Substitutions in a minibinder against a Pseudomonadota carrier domain-containing protein

The starting design was a 64-residue minibinder that laid two helices, joined by a loop, against a carrier domain-containing protein from Pseudomonadota.

Target: MDIPKELSSLLNEVLSLGGRASGFVAETPLLGSIPELDSMAVVTLITAMEERFGIVVDDDDIDGETFATFGSLAAFVQDKLGA

Starting design: MLTPAERTEIRKFQRAIRIFGRWTRQGAAAGTSDRTIGIYYYQHQKLKRRFRKYLARVKRRLGL

The two are predicted to dock like this:
Amino acid sequence: MDIPKELSSLLNEVLSLGGRASGFVAETPLLGSIPELDSMAVVTLITAMEERFGIVVDDDDIDGETFATFGSLAAFVQDKLGA
Amino acid sequence: MLTPAERTEIRKFQRAIRIFGRWTRQGAAAGTSDRTIGIYYYQHQKLKRRFRKYLARVKRRLGL
């Protein structure tokens, strides 16, 4: 329903952020700034997004920019849902 | 025999290695900042090291 809100909830769950993702805004940096978001966490997060949002994410659909900020990740999810 | 959990974990490692390897190569070719490429490269190297250790643990369980 509310993609940013659902994504914040998912980030809190997957990365065990204790609620920190509830305050994320579009400009909040992710990959490289959140120590919990490492390479294996990216893969776990992709799988969790597929399940939560009912989308399919091919490895070629994403690049490092996708995970650069909360906004870029939310936009990616929104785009997959509109496709 | 690999367990289902081991098969899943190996697939996760392989996927992560593939993704971060690609992002490192693409960033270098596209002129992405040195800091950002460094993040991808560091994660990629760390991941390969962790995978080797994980595989060693699996081999030990299997008697190989």
């Amino acid at each position: 329903m509310d993609i940013p809100k659902e994504l914040s909830s998912l980030l809190n769950e997957v990365l065990s952020l204790g609620g920190r993702a509830s305050g994320f805004v579009a400009e909040t940096p992710l990959l490289g700034s959140i120590p919990e978001l490492d390479s294996m966490a990216v893969v776990t997060l992709i799988t969790a997004m597929e399940e939560r949002f009912g989308i399919v994410v091919d490895d070629d659909d994403i690049d490092g920019e996708t995970f650069a900020t909360f906004g870029s990740l939310a936009a990616f999810v929104q785009d997959k849902l509109g496709a | 025999m690999l367990t289902p959990a081991e098969r899943t974990e190996i697939r996760k490692f392989q996927r992560a290695i593939r993704i971060f390897g690609r992002w490192t190569r693409q960033g270098a070719a596209a002129g992405t900042s040195d800091r950002t490429i460094g993040i991808y490269y560091y994660q990629h190297q760390k991941l390969k090291r962790r995978f080797r250790k994980y595989l060693a643990r699996v081999k030990r369980r299997l008697g190989l």

On the binder's first helix, Phe20 and Trp23 rested against a largely nonpolar target surface that included Leu31, Val42, Ile62 and Phe67, while nearby arginines met the target's Asp59. The second helix lay over the target's Leu31, Gly32, Gly64 and Asp38 to Met40. All structures and binding outcomes here were computed predictions, and none was measured in a laboratory. Each design was made by substitution in the template, the best binder so far, and compared with it.

The first design changed tryptophan 23, which touched the target's Leu31, Ile62, Asp63, Gly64 and Phe67, to phenylalanine. Predicted binding was essentially unchanged, and the template stayed. The smaller ring reached the same residues, suggesting that another nonpolar aromatic could serve here.

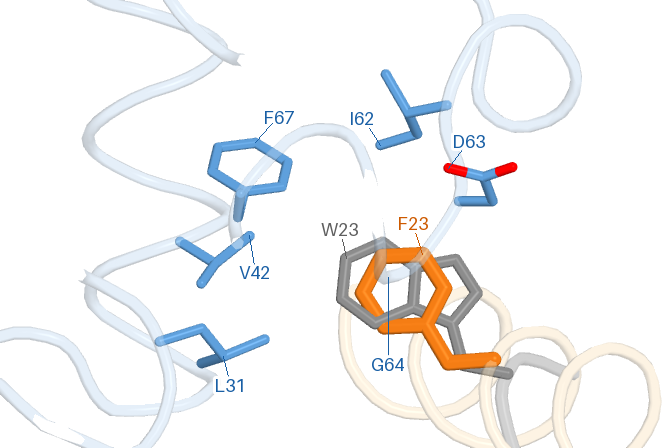
Tryptophan 23 to phenylalanine, with the old side chain gray, the new one orange, and target residues including Leu31, Ile62 and Phe67 blue. Here and below, any dashes link polar atoms that lie close in one sampled model; the text counts only contacts that most of the models share.

Next came isoleucine 19 to lysine, beside the target's Asp59, and leucine 47 to isoleucine, over its Ser39 and Met40. The design came out about level in the prediction and was not kept. Lys19 formed a salt bridge with target Asp59 and reached target Ile46, while Ile47 left Ser39 and the binder's Arg15 lost a hydrogen bond. Gains and losses may have cancelled.

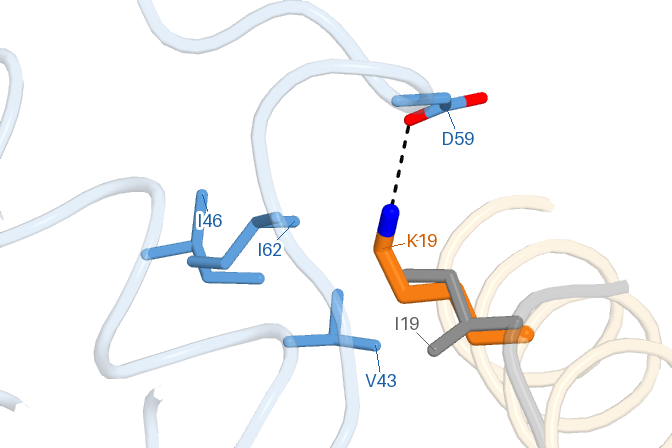
Isoleucine 19 to lysine, near target Ile46 and Asp59.

Isoleucine 19 to leucine, again at the target's Asp59, was paired with threonine 32 to leucine, at a loop position without lasting target contact. This design was predicted to bind far better and became the template. Leu19 added target Ile62, Leu32 leaned on target Glu65, and the binder's Tyr40 gained hydrogen bonds to that glutamate's side chain and backbone. Closer packing probably helped, though neither substitution could be credited alone.

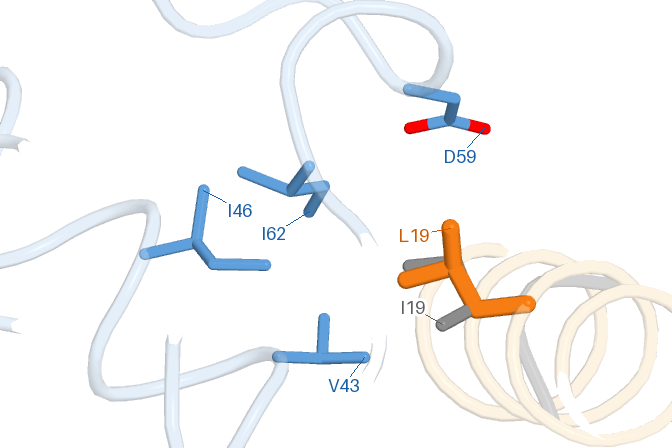
Isoleucine 19 to leucine, near target Asp59 and Ile62.

Phenylalanine 13 to isoleucine came with arginine 15 to lysine. The phenylalanine had touched target Met40; the arginine had touched target Val43, hydrogen-bonded to the Val57 backbone and paired with Asp59. Predicted binding hardly moved, so the template stood. Ile13 still met Met40, while Lys15 retained only Val43, suggesting that the arginine's polar contacts were dispensable.

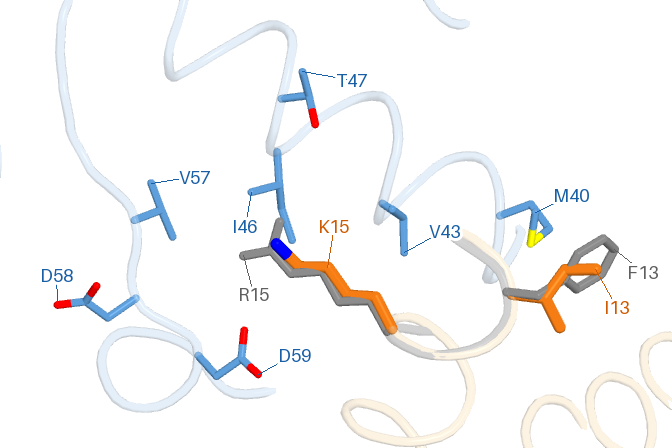
Arginine 15 to lysine and phenylalanine 13 to isoleucine, with target Met40, Val43 and Asp59.

Another design changed that same arginine 15 to leucine, and tryptophan 23, lying on the target's Ile62 to Gly64 and Phe67, to tyrosine. It was far less likely to bind, by the model. The binder could not be placed reliably, leaving no contacts to explain why.

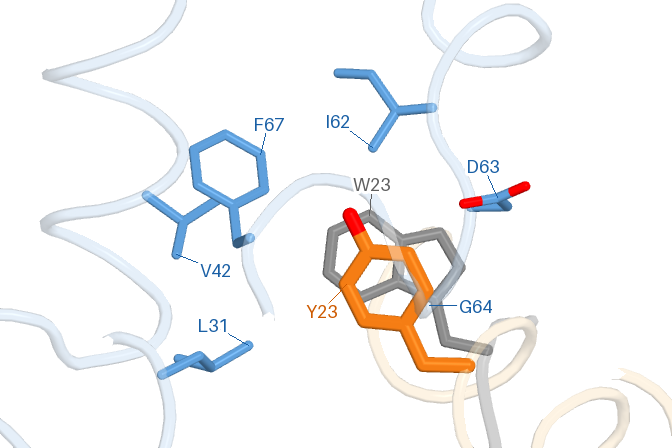
Tryptophan 23 to tyrosine, with target Ile62, Gly64 and Phe67.

Leucine 32 to lysine, at the target's Glu65, accompanied glutamine 43 to tyrosine, at its Asp38 and Ser39 backbone. The design came out behind in the prediction. Lys32 made a salt bridge with Glu65, and Tyr43 reached target Leu31 but lacked the glutamine's backbone hydrogen bond. The new contacts apparently did not repay those given up.

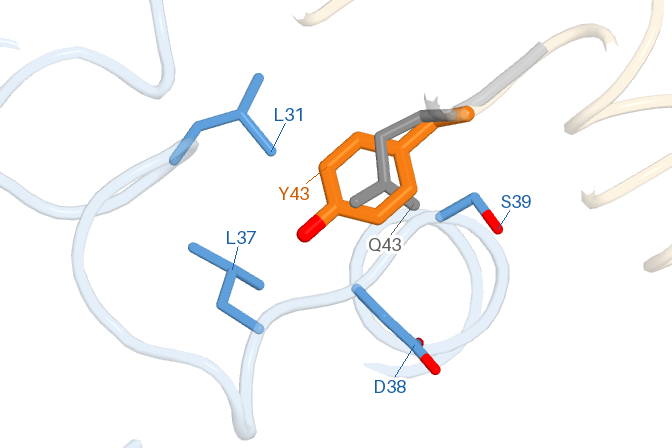
Glutamine 43 to tyrosine, beside target Leu31, Asp38 and Ser39.

The next pair was leucine 19 to phenylalanine, against target Asp59 and Ile62, and leucine 47 to glutamine, against target Ser39 and Met40. Predicted binding was greatly reduced. Gln47 hydrogen-bonded to Ser39, but Phe19 lost Asp59, as did the binder's Arg22, and its Trp23 lost Ile62. The bulkier ring may have displaced its neighbours.

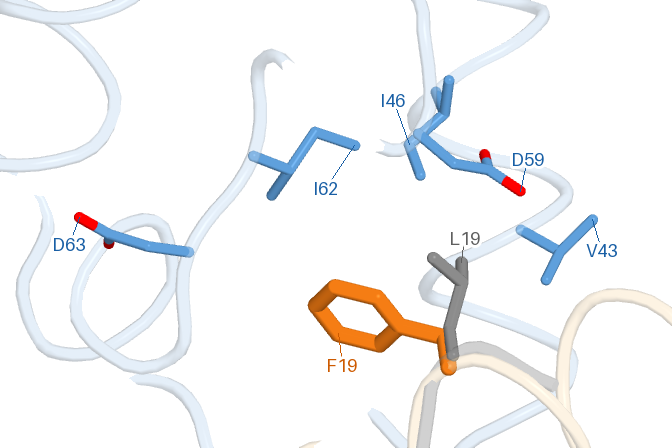
Leucine 19 to phenylalanine, near target Ile46, Asp59 and Ile62.

Tryptophan 23 to histidine, on the target surface around Ile62 and Phe67, was combined with isoleucine 39 to asparagine, on target Gly32. The design underperformed badly in silico. His23 kept only target Asp63 and Gly64, and Asn39 merely grazed the target. Both substitutions put polar groups where nonpolar packing had been, a likely cost.

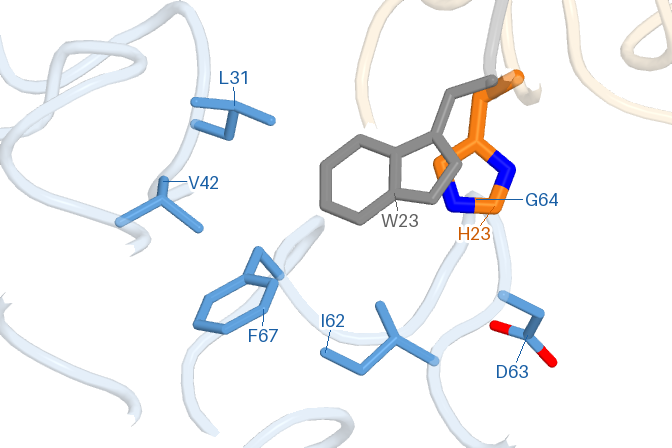
Tryptophan 23 to histidine, with target Ile62, Asp63, Gly64 and Phe67.

Lysine 12 to tryptophan, over the target's Met40 and Val43, was tried with leucine 32 to lysine, at its Glu65. This design was predicted to bind much worse. Trp12 touched only Val43, and Lys32 paired with Glu65 while the binder's Tyr40 lost its hydrogen bonds there. Both designs containing Lys32 had fallen behind, which cast suspicion on it without isolating it.

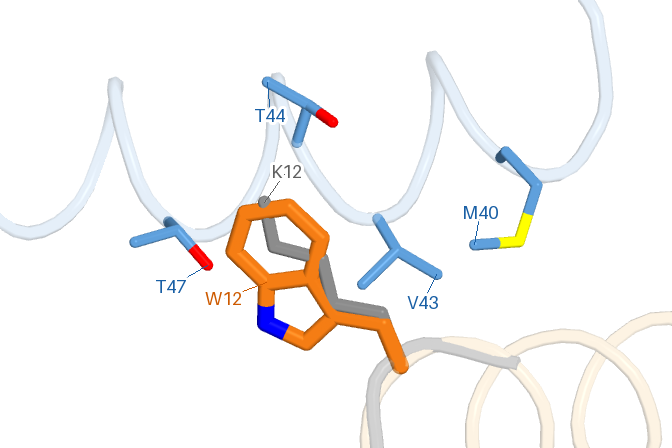
Lysine 12 to tryptophan, near target Met40 and Val43.

Then came arginine 15 to histidine, at target Val43, Val57 and Asp59, and tryptophan 23 to leucine, at target Ile62 to Gly64 and Phe67. The pair came out far behind in the prediction. His15 still hydrogen-bonded to Asp59, but Leu23 fell short of Gly64 and Phe67. Since position 15 had tolerated lost contacts before, the missing aromatic ring seemed the likelier cause.

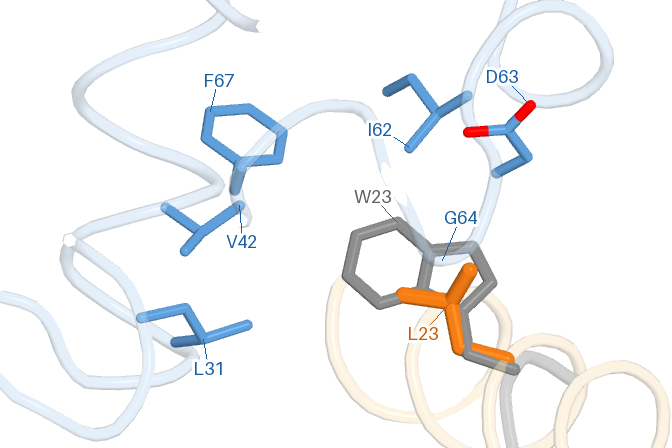
Tryptophan 23 to leucine, with target Ile62, Gly64 and Phe67.

A single substitution changed tyrosine 40 to glutamine. The tyrosine had covered the target's Leu31 and Gly64 and hydrogen-bonded to its Glu65. Predicted binding fell sharply. Gln40 offered only a hydrogen bond to the Gly64 backbone, and the binder's Arg22 lost a salt bridge with target Asp60. The site appeared to suit a side chain that could both pack and bond.

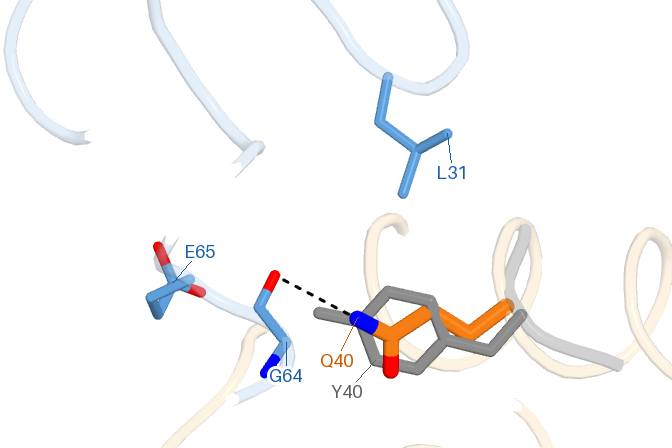
Tyrosine 40 to glutamine, beside target Leu31, Gly64 and Glu65.

Phenylalanine 20 to methionine replaced a ring seated on target Leu31, Ser39 and Val42, while arginine 50 to lysine replaced a salt-bridge partner of target Asp38. By the model, this design was much less likely to bind. Met20 retained only Ser39, and Lys50 found no lasting partner. A flexible chain probably covered the nonpolar patch less well than a flat ring, though either substitution could have contributed.

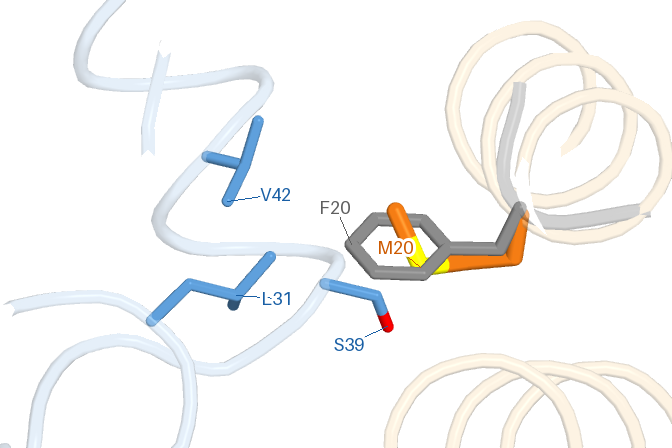
Phenylalanine 20 to methionine, with target Leu31, Ser39 and Val42.

Leucine 19 to histidine, at the target's Asp59 and Ile62, went with isoleucine 39 to valine, at its Gly32. The design was predicted to bind far worse. No trustworthy arrangement of the complex emerged, so the cause remained open.

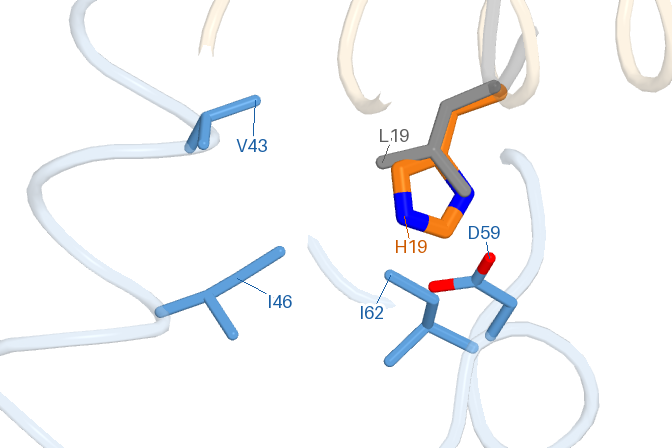
Leucine 19 to histidine, near target Asp59 and Ile62.

Phenylalanine 13 to tyrosine, on target Met40, was joined by tyrosine 40 to leucine, on target Leu31, Gly64 and Glu65. The design underperformed in silico. Tyr13 kept Met40, whereas Leu40 only brushed Leu31 and Gly64 and had no hydroxyl for Glu65, pointing to position 40 as the probable cause.

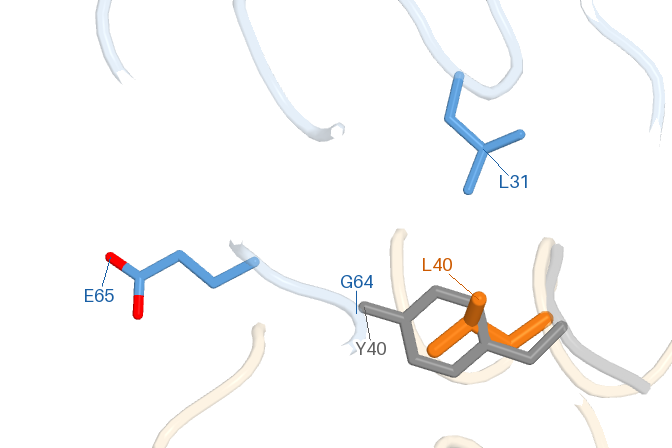
Tyrosine 40 to leucine, beside target Leu31, Gly64 and Glu65.

Alanine 30 to lysine, at a position with no regular target contact, was combined with arginine 50 to aspartate, opposite the target's Asp38. Predicted binding improved, and both substitutions entered the template. Lys30 formed a salt bridge with target Asp63, while Asp50 made no stable contact. The new charge pair plausibly helped, and the old one with Asp38 was evidently expendable, which shifted suspicion for the earlier Met20 and Lys50 result toward the methionine.

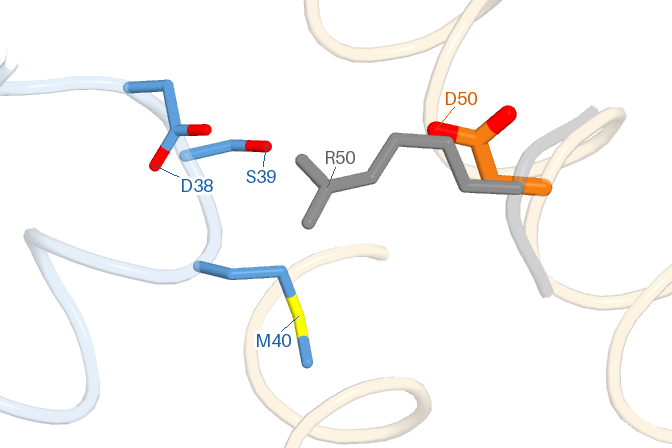
Arginine 50 to aspartate, near target Asp38, Ser39 and Met40.

On this template, tryptophan 23, still spanning target Ile62 to Gly64 and Phe67, was changed to lysine alone. The design came out far behind in the prediction. Lys23 engaged only Ile62, and the binder's Lys30 lost its bridge to target Asp63. Despite the acidic surroundings, this spot seemed to need a broad nonpolar face more than a positive charge.

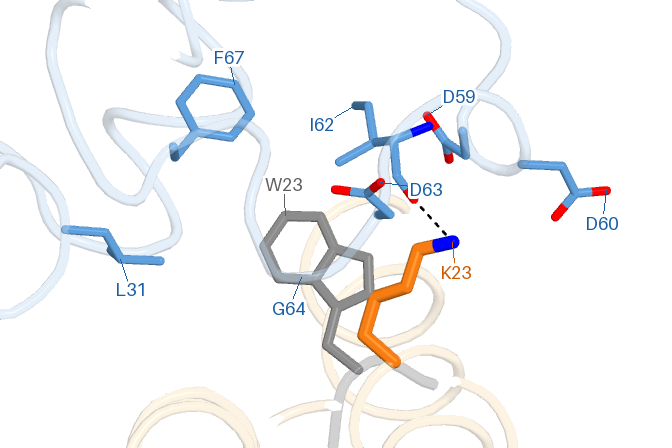
Tryptophan 23 to lysine, with target Ile62, Asp63 and Phe67.

Phenylalanine 20 to tyrosine, on target Leu31, Ser39 and Val42, was paired with tryptophan 23 to leucine, on the adjoining patch around target Ile62 and Phe67. Predicted binding was strongly reduced. Tyr20 held only target Ser39 and Leu23 only target Asp63. Losing the nonpolar partners of both positions was the likely reason.

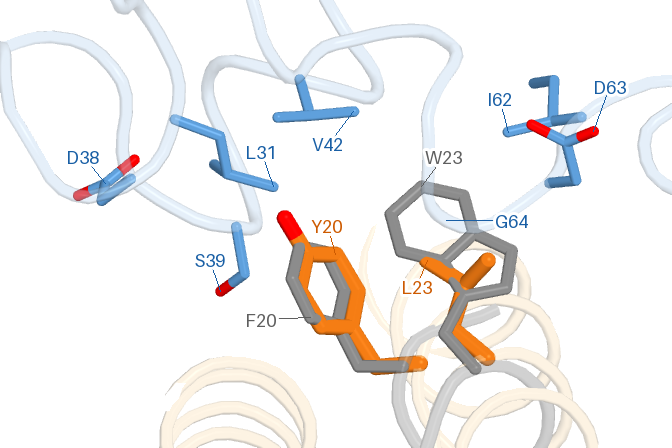
Tryptophan 23 to leucine and phenylalanine 20 to tyrosine, with target Leu31, Ser39, Val42 and Asp63.

Leucine 47 to alanine shortened a side chain that had rested on the target's Ser39 and Met40. The design outperformed the template in silico and replaced it. Ala47 scarcely reached Ser39, but the binder's Lys46 gained a salt bridge with target Asp38, its Lys30 gained one with target Glu65, and its Ile39 reached target Leu31. Removing bulk may have let the helices settle more favorably.

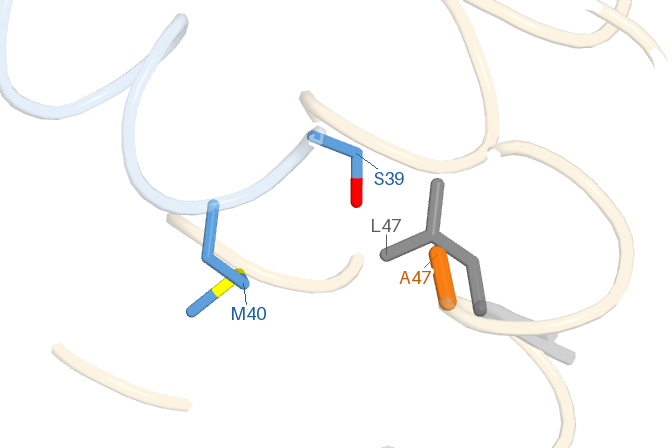
Leucine 47 to alanine, beside target Ser39 and Met40.

That design was the best overall, carrying Leu19, Lys30, Leu32, Ala47 and Asp50. It was predicted to bind far better than the start, with a confidently modelled interface.

Final design: MLTPAERTEIRKFQRAIRLFGRWTRQGAAKGLSDRTIGIYYYQHQKAKRDFRKYLARVKRRLGL

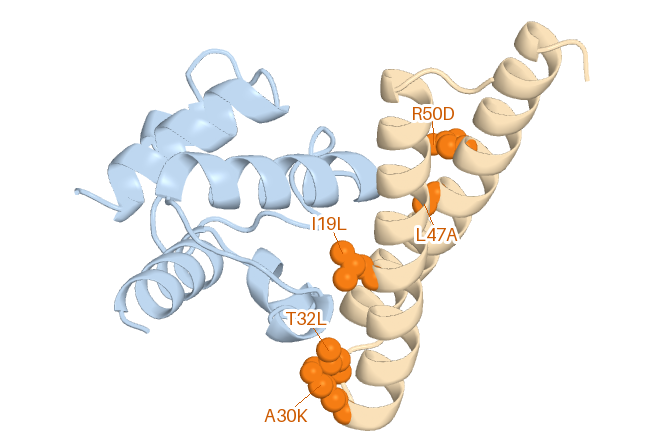
The final complex, with the target pale blue, the binder pale orange, and side chains that differ from the start as orange spheres.

Against this target, the predictions favored an aromatic core in the binder: Phe20 on the target's Leu31 and Val42, Trp23 on its Ile62 and Phe67, and Tyr40 on its Leu31 and Gly64 with a hydrogen bond to Glu65. Phenylalanine was tolerated at position 23 in the starting design, but every other design that altered this core fell behind, so aliphatic or more polar replacements looked best avoided.

Around the core, the predictions favored leucines at binder positions 19 and 32, tested together, a small side chain at 47, and positive charges facing the target's Asp38, Asp59, Asp63 and Glu65. Individual salt bridges, such as those from binder positions 15 and 50, could be spared. Designs with a ring at 19, lysine at 32 or a replacement for the binder's Ile39 were disfavored, although each also carried a second substitution.